How does an antibody grip a surface that is oily in one spot and charged in the next? The target is the PadR N-terminal domain-containing protein, a transcription regulator from Halorubrum. Its site mixes leucines with acids, lysines, an arginine and a histidine, so a binder has to bury greasy side chains while matching charges of both signs.

Target sequence: MSSDSTTPTTDPETHRIRHTDLTMFQIDILAVCARLEASLGEVKGLAIKDGLEDVIGKPVNHGRLYPNLDELATKGLIEKGKIDDRSNSYRVTQEGFRVLDERRDHIARAIDGGA

The starting binder is an antibody Fv, a VH paired with a VL.

Starting design: VH: EVKLLESGPGLVAPSESLSITCTISGFSLSDYQISWIRQPPGKGLEWLGVIYPDGEAYFNSLFKSRLSITRDNSKSQVFLEMDSLQTDDTAMYYCAKKGFGFGFAYWGQGTSVTVSS VL: EIVMTQSPKFMSTSIGDRVNITCKATQNILDAVTWYQQKPGQSPQALIFLASSRYTGVPARFTGSGSGTDFTLTINNVKSEDLADYFCLQDLDVPYTFGSGTKLEIK

In silico complex, binder last:
Amino acid sequence: MSSDSTTPTTDPETHRIRHTDLTMFQIDILAVCARLEASLGEVKGLAIKDGLEDVIGKPVNHGRLYPNLDELATKGLIEKGKIDDRSNSYRVTQEGFRVLDERRDHIARAIDGGA
Amino acid sequence: EVKLLESGPGLVAPSESLSITCTISGFSLSDYQISWIRQPPGKGLEWLGVIYPDGEAYFNSLFKSRLSITRDNSKSQVFLEMDSLQTDDTAMYYCAKKGFGFGFAYWGQGTSVTVSS
Amino acid sequence: EIVMTQSPKFMSTSIGDRVNITCKATQNILDAVTWYQQKPGQSPQALIFLASSRYTGVPARFTGSGSGTDFTLTINNVKSEDLADYFCLQDLDVPYTFGSGTKLEIK
Repeated sequence: MSSDSTTPTTDPETHRIRHTDLTMFQIDILAVCARLEASLGEVKGLAIKDGLEDVIGKPVNHGRLYPNLDELATKGLIEKGKIDDRSNSYRVTQEGFRVLDERRDHIARAIDGGA
Repeated sequence: EVKLLESGPGLVAPSESLSITCTISGFSLSDYQISWIRQPPGKGLEWLGVIYPDGEAYFNSLFKSRLSITRDNSKSQVFLEMDSLQTDDTAMYYCAKKGFGFGFAYWGQGTSVTVSS
Repeated sequence: EIVMTQSPKFMSTSIGDRVNITCKATQNILDAVTWYQQKPGQSPQALIFLASSRYTGVPARFTGSGSGTDFTLTINNVKSEDLADYFCLQDLDVPYTFGSGTKLEIK
């Protein structure tokens, strides 16, 4: 089947979040959360904040972080769980990993002589 | 096996400058922030400042005009410099590393600095 | 700047007692509180992180509670080895700030 259609179609997959729909900060949130999940298990927002500060090399304001975590959760890229009724944990979803993968592939194509 | 070790001059005359070195091991300094904290004798802890991986430093406003924090990643060292010392700058000086959500999880043993004529 | 008001400054207690030490922040700091124990002649050692979670190796008699602005470290069944200074830290935003400390003495 040809993939070179110029006519837009509406199907469930045309509503997928693409890596270009996220800010660099949101991509960094996903990457840091995924890395910390592998080492810590349960990842709280303040752990993501500390991890982001090391990656970005600057303080990260909690008033910037938590709205972005909520946006990523609303987009289905990160899942908010409850550790107990007082604390939230965060986990990158399968869709979140797909977006990270898409970003990685995009950069790799640019480096290998694409644009 | 994260370790931090402070090394300083011990005794400093009033109005002189202080230079303390924090030597780290067990992690790559290029990837992590490091803070300096001091404790005057018989008193509480005072956070002095932090240096981030990109070399940018942030300071407690009470000390900002007298402090400099720098890093040398190739030597795994962080440096604290403080100008115009007075006797009330006498304290134990610590470097410390944050954990991810754990506050300052790793502390050096501290180095004692006495400011006296 | 976020000020951490710690109380009491000094407490004398008996072995087996329950002790409460409080820190109050001047603004909402979520659960960004760490509690430290400092025994005489030693560096501070962490007890509780994220307001209520114990560091590995910390006895269960140490508990932390609170969120937002009001935080409490509770020591149940005090032992002689708990003779120390205790401090809270907020590390939500720079500048990071410590509570003024609580000296715990055992009768």

Residues are numbered sequentially along each chain. All structures and binding effects here are computed from models, and no experiment has tested them.

Where do the two surfaces meet? On the target, L36, L40, L46 and A47 form the oily part, D50, E53 and D54 supply negative charge, and K44, K49, K58 and R86 supply positive charge. G57 and P59 lie in a loop beside them. VH covers mostly the acids and that loop, while VL covers K44, L46, H62 and Y66.

## VH Y52R and F100I, VL D93Y

What happens when three contact residues change together? This mutant takes VH Y to R at position 52, VH F to I at position 100 and VL D to Y at position 93. In the starting design, VH Y52 lies against target E53, G57, K58 and P59, VH F100 fills a pocket of L36, A47, D50 and G51, and VL D93 hydrogen-bonds to H62.

Predicted binding is greatly reduced, and the starting design remains the best so far. The model finds no reliable placement for the mutant, so there are no new contacts to read. Losing two aromatic rings from VH may contribute, but the three mutations can't be separated.

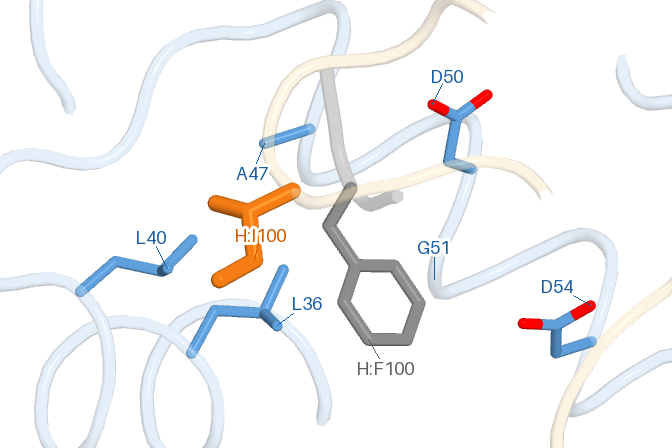
VH F100I laid onto the earlier design's pose near target L36, A47, D50 and G51, with the old side chain in gray, the new one in orange and the target's residues in blue. The close-ups each come from a single predicted structure, whose polar contacts are dashed; the description keeps to bonds found in a majority of the models.

## VH D31L and G99E, VL D91E

Does charge matter at the edge of the interface? Here VH D goes to L at position 31, VH G to E at position 99 and VL D to E at position 91. VH D31 only grazes target D54, VH G99 only grazes D50, and VL D91 sits near D50 with the same negative charge.

Predicted affinity is essentially unchanged, so the best design so far stays. The new VH residues still make only slight contact, and VL E91 makes none that lasts. Elsewhere, VH Y32 gains a hydrogen bond to target R35, while VH Q33 loses its bond to E53 and VH G101 loses its backbone bond to D50. These gains and losses may roughly cancel.

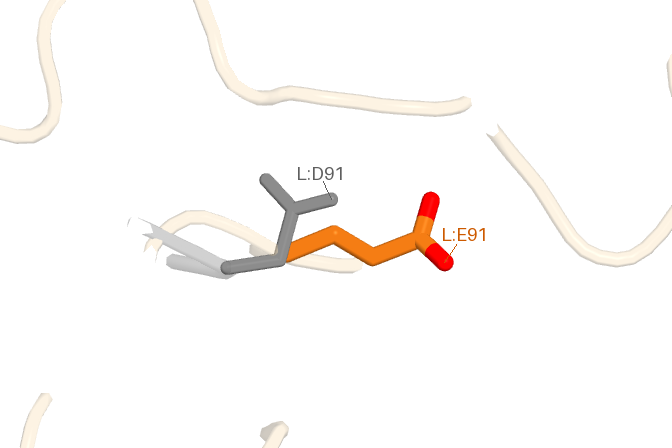
VL D91E, with no target residue close enough to be drawn.

## VH F102M

What if a ring gives way to a flexible chain? The single mutation is VH F to M at position 102, in CDR-H3, where F102 only brushes target D50.

The mutant is superior by the predicted score and becomes the best design so far. M102 now rests against L46 and D50. A slimmer side chain without a ring probably suits this spot better.

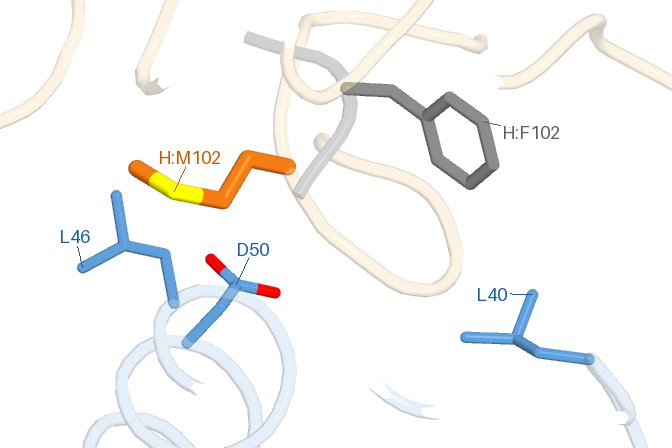
VH F102M near target L40, L46 and D50.

## VL I29L, D31F and S53P

How much can the light chain's edge be altered? This mutant changes VL I to L at position 29, D to F at position 31 and S to P at position 53. I29 lightly touches target L46, D31 lies near K44, L46 and S87, and S53 lightly touches K44.

There is a large predicted loss, and the VH M102 design is kept. No dependable pose emerges, so the new contacts are unknown. One plausible factor is that F31 removes a negative charge near K44, though its two companions may share the blame.

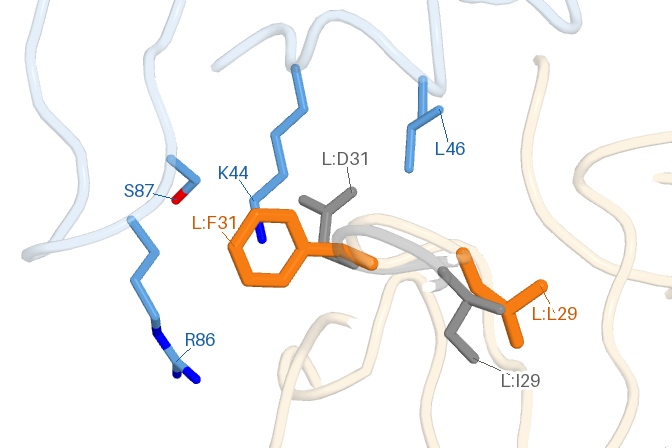
VL D31F and I29L near target K44, L46, R86 and S87.

## VH Y58P, VL L30T and L92F

Can three packing residues be swapped for others? VH Y becomes P at position 58, VL L becomes T at position 30 and VL L becomes F at position 92. VH Y58 rests on target P59, VL L30 on L46 and Y66, and VL L92 on L46 and H62, with a backbone hydrogen bond to K49.

Predicted affinity is much lower, and the best design so far is unchanged. P58 and T30 hold no steady contact. F92 still meets H62 but loses L46, and its backbone bond moves from K49 to H62. The lost oily contact is a likely cause, without showing which mutation matters most.

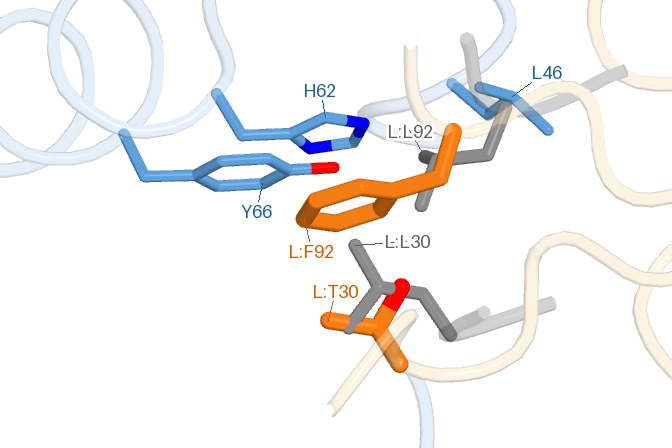
VL L92F and L30T near target L46, H62 and Y66.

## VH Y52A

What does one tyrosine contribute? VH Y goes to A at position 52, alone. In the best design so far, Y52 hydrogen-bonds to target E53 and packs across E53, G57, K58 and P59.

Predicted binding falls sharply, so Y52 stays. The model gives no trustworthy pose for A52. Alanine has neither the ring nor the hydroxyl, and this single mutation suggests that the tyrosine side chain matters a great deal.

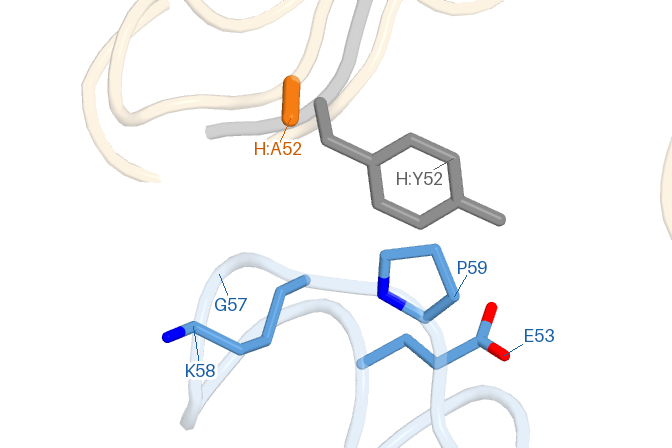
VH Y52A laid onto the earlier design's pose near target E53, G57, K58 and P59.

## VH P53R and K98Y, VL L50F

Is a salt bridge replaceable by a ring? This mutant carries VH P to R at position 53, VH K to Y at position 98 and VL L to F at position 50. VH P53 packs on target G57, VH K98 forms a salt bridge with D50, and VL L50 covers K44, L46 and A47 while its backbone bonds to K44.

By the score the mutant is far inferior in predicted binding, and it is set aside. Its contacts can't be read, because no pose is convincing. Y98 has no positive charge to pair with D50, which may be part of the loss, but the other two mutations are not ruled out.

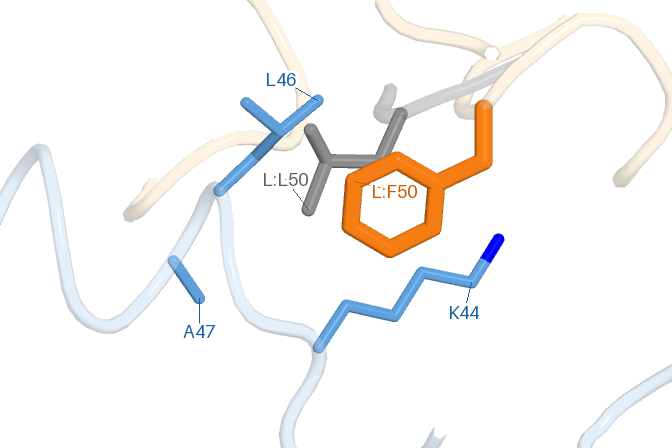
VL L50F near target K44, L46 and A47.

## VH Y52H

Would a smaller, more polar ring do? VH Y becomes H at position 52, where the tyrosine touches target E53, G57, K58 and P59 and hydrogen-bonds to E53.

The predicted loss is large, and the best design so far keeps Y52. Once more the model offers no firm placement. Histidine's ring is smaller and less oily than tyrosine's, so it probably covers this surface less well.

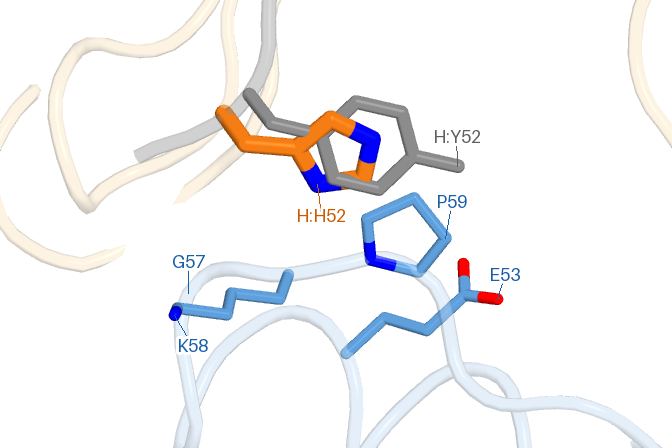
VH Y52H near target E53, G57, K58 and P59.

## VH Y52F and G99A, VL F49L

Is the ring enough without its hydroxyl? VH Y goes to F at position 52, alongside VH G to A at position 99 and VL F to L at position 49. VH Y52 has the contacts just described, VH G99 grazes target D50, and VL F49, a framework residue, packs on L40.

Predicted binding is greatly reduced, and the best design so far holds. F52 keeps all of the tyrosine's packing but not the hydrogen bond to E53. A99 and VL L49 hold no steady contact, although VH D54 gains a salt bridge with K58. The missing hydroxyl is one candidate cause, and the lost VL contact with L40 is another.

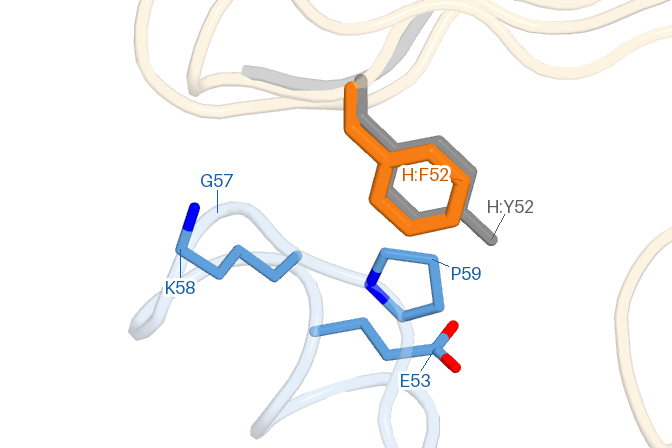
VH Y52F near target E53, G57, K58 and P59.

## VH D31K, Y32F and M102F

What if F returns to position 102 with two neighbors altered? VH D becomes K at position 31, Y becomes F at position 32 and M becomes F at position 102. D31 grazes target D54, Y32 packs on D54, and M102 touches L46 and D50.

Predicted affinity is lower, and M102 is retained. K31 and F32 touch D54 much as before, while F102 shifts to L40 and leaves L46 and D50. The bulkier ring may fit less well at 102, though three mutations came together.

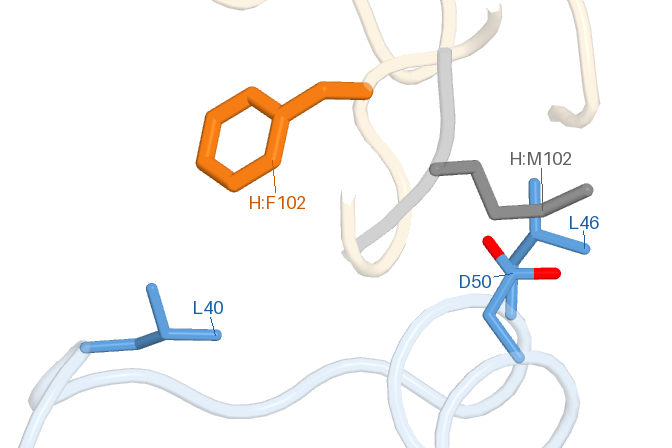
VH M102F near target L40, L46 and D50.

## VH M102T

Does position 102 need a long side chain? VH M goes to T there, alone, replacing a residue that rests on target L46 and D50.

Predicted binding is about the same, so the M102 design remains the reference. T102 keeps D50 and gives up L46. Threonine is small and has no ring, so this spot seems to tolerate a shorter side chain.

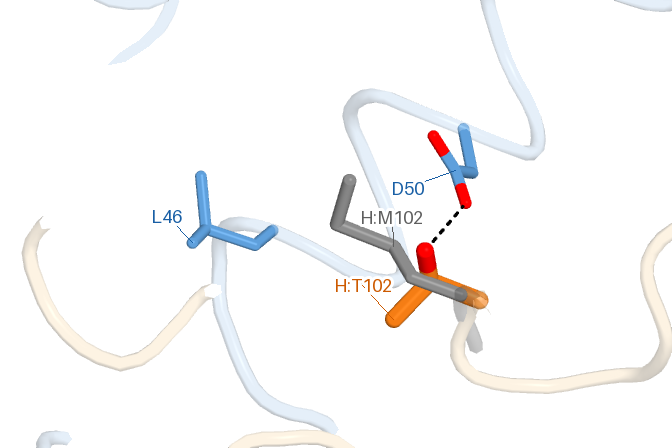
VH M102T near target L46 and D50.

## VL L92Y

Could a larger aromatic serve at the center of CDR-L3? VL L becomes Y at position 92. The leucine packs on target L46 and H62, and its backbone bonds to K49.

The mutant is inferior by the predicted score, and L92 stays. Y92 keeps H62 but loses L46, and its backbone now bonds to H62 instead of K49. The bulkier, more polar side chain probably suits the oily patch less well.

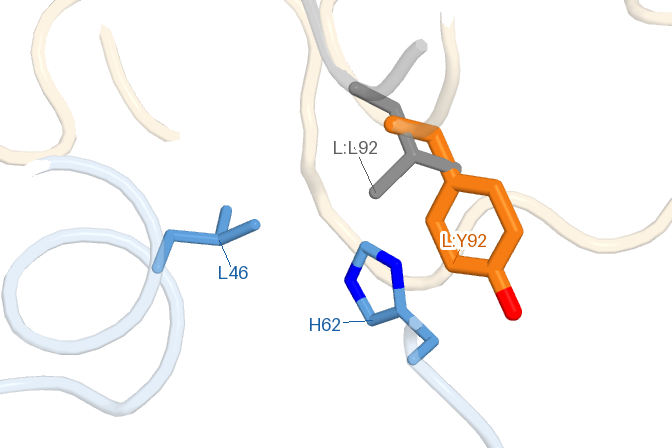
VL L92Y near target L46 and H62.

## VH Y52Q

Can a polar chain stand in for the tyrosine? VH Y goes to Q at position 52, opposite target E53, G57, K58 and P59.

A large predicted loss follows, and Y52 is kept. The mutant has no pose worth trusting. Glutamine can form hydrogen bonds but has no ring, so polarity alone appears insufficient.

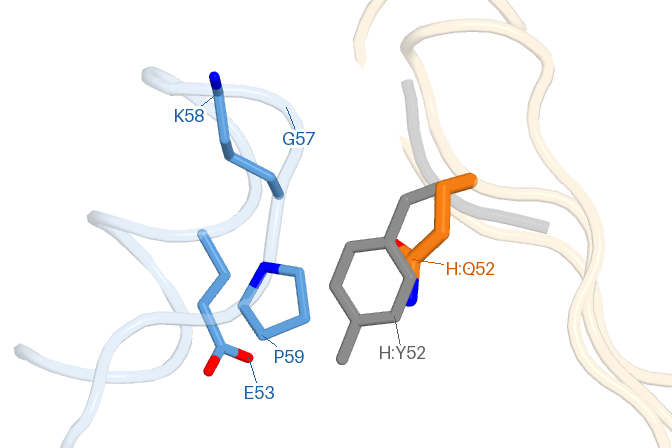
VH Y52Q near target E53, G57, K58 and P59.

## VH Y32W and Y52T, VL S53K

What if one ring grows while another disappears? VH Y becomes W at position 32, VH Y becomes T at position 52 and VL S becomes K at position 53. Y32 packs on target D54, Y52 holds E53 and the loop at G57 to P59, and VL S53 grazes K44.

Predicted affinity drops heavily, and the best design so far is untouched. The binder sits differently: W32 meets P59, T52 meets L46, and VL K53 has no steady partner. Losing the ring at 52 may favor the shift, but the trio can't be untangled.

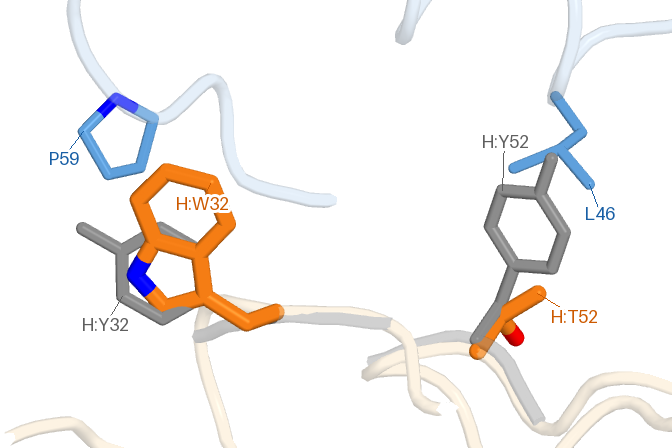
VH Y52T and Y32W near target L46 and P59, with the old binder laid onto the new pose.

## VH Q33S, D54E and Y58V

Do modest changes in size matter? VH Q goes to S at position 33, D to E at position 54 and Y to V at position 58. Q33 hydrogen-bonds to target E53, D54 packs on G57 and shares a backbone-to-backbone bond with it, and Y58 packs on P59.

Predicted binding is much reduced, and the mutant is dropped. S33 bonds to D54 through its backbone, E54 still packs on G57 without the backbone bond, and V58 hardly meets P59. Smaller side chains at 33 and 58 probably cover less of the target, with the share of each unknown.

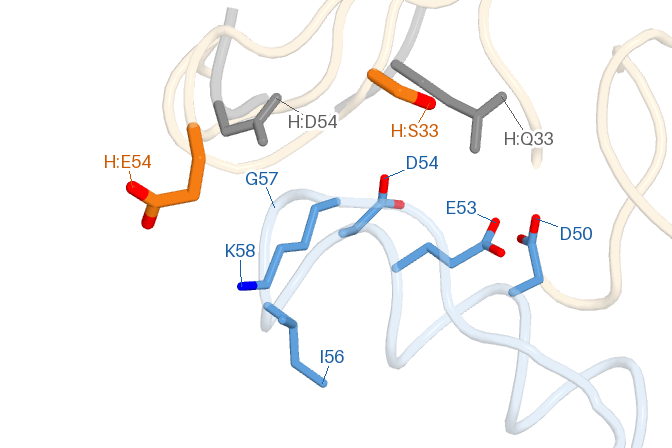
VH D54E and Q33S near target D50, E53, D54, I56, G57 and K58.

## VH D54N, VL S53D and Y55F

What if charge leaves one chain and enters the other? VH D becomes N at position 54, VL S becomes D at position 53 and VL Y becomes F at position 55. VH D54 packs on target G57 with a backbone-to-backbone bond, VL S53 grazes K44, and VL Y55 has no steady contact.

Predicted binding is greatly improved, and this mutant becomes the best design so far. N54 still packs on G57, VL D53 lightly touches K44 and R86, and F55 remains without a partner. The charges may now be better matched, with less negative charge near the target's acids and more near its bases. No mutant tests the three separately.

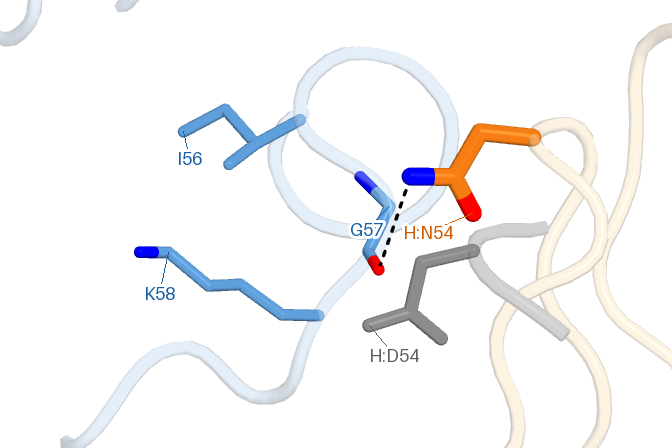
VH D54N near target I56, G57 and K58.

## The design that remains

Which design comes out best? It is the last mutant, which also carries M102, and its predicted binding is far superior to the start's.

Final design: VH: EVKLLESGPGLVAPSESLSITCTISGFSLSDYQISWIRQPPGKGLEWLGVIYPNGEAYFNSLFKSRLSITRDNSKSQVFLEMDSLQTDDTAMYYCAKKGFGMGFAYWGQGTSVTVSS VL: EIVMTQSPKFMSTSIGDRVNITCKATQNILDAVTWYQQKPGQSPQALIFLASDRFTGVPARFTGSGSGTDFTLTINNVKSEDLADYFCLQDLDVPYTFGSGTKLEIK

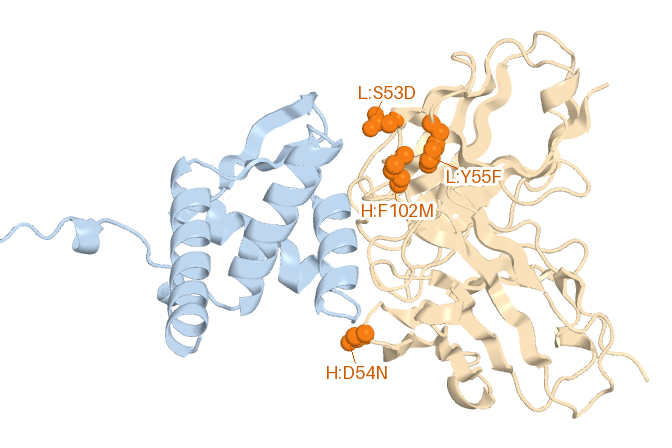
The whole final complex, with the target in pale blue, the binder in pale orange and the side chains that differ from the start as orange spheres.

## What this target wants from a binder

Which positions carry the interface? The predictions speak most clearly for VH Y52, which packs on E53, G57, K58 and P59. A, H and Q each bring a large predicted loss on their own. F, R and T also lose, but in company, so the value of the hydroxyl alone stays open.

What belongs in CDR-H3? The models favor a positive charge at VH 98 to pair with D50 and a large aromatic at VH 100 for the pocket around L36 and A47, though each was tested only within a losing trio. At VH 102, M is predicted better than F, and T does about as well as M, so a side chain without a ring is favored.

What should VL offer? Leucine is favored at 92, where Y alone is predicted to be worse and F loses in company. Oily residues at 30 and 50 suit L46 and its surroundings, and an acid at 31 suits K44 and R86, with less certainty because their replacements came in groups.

What is best avoided? The predictions warn against removing the ring at VH 52 and against bulky aromatics at VL 92. Shrinking VH Y58 is also doubtful, as P and V both appear in losing groups. N at VH 54 and D at VL 53 belong to the best combination, but which of its mutations brings the gain is unresolved.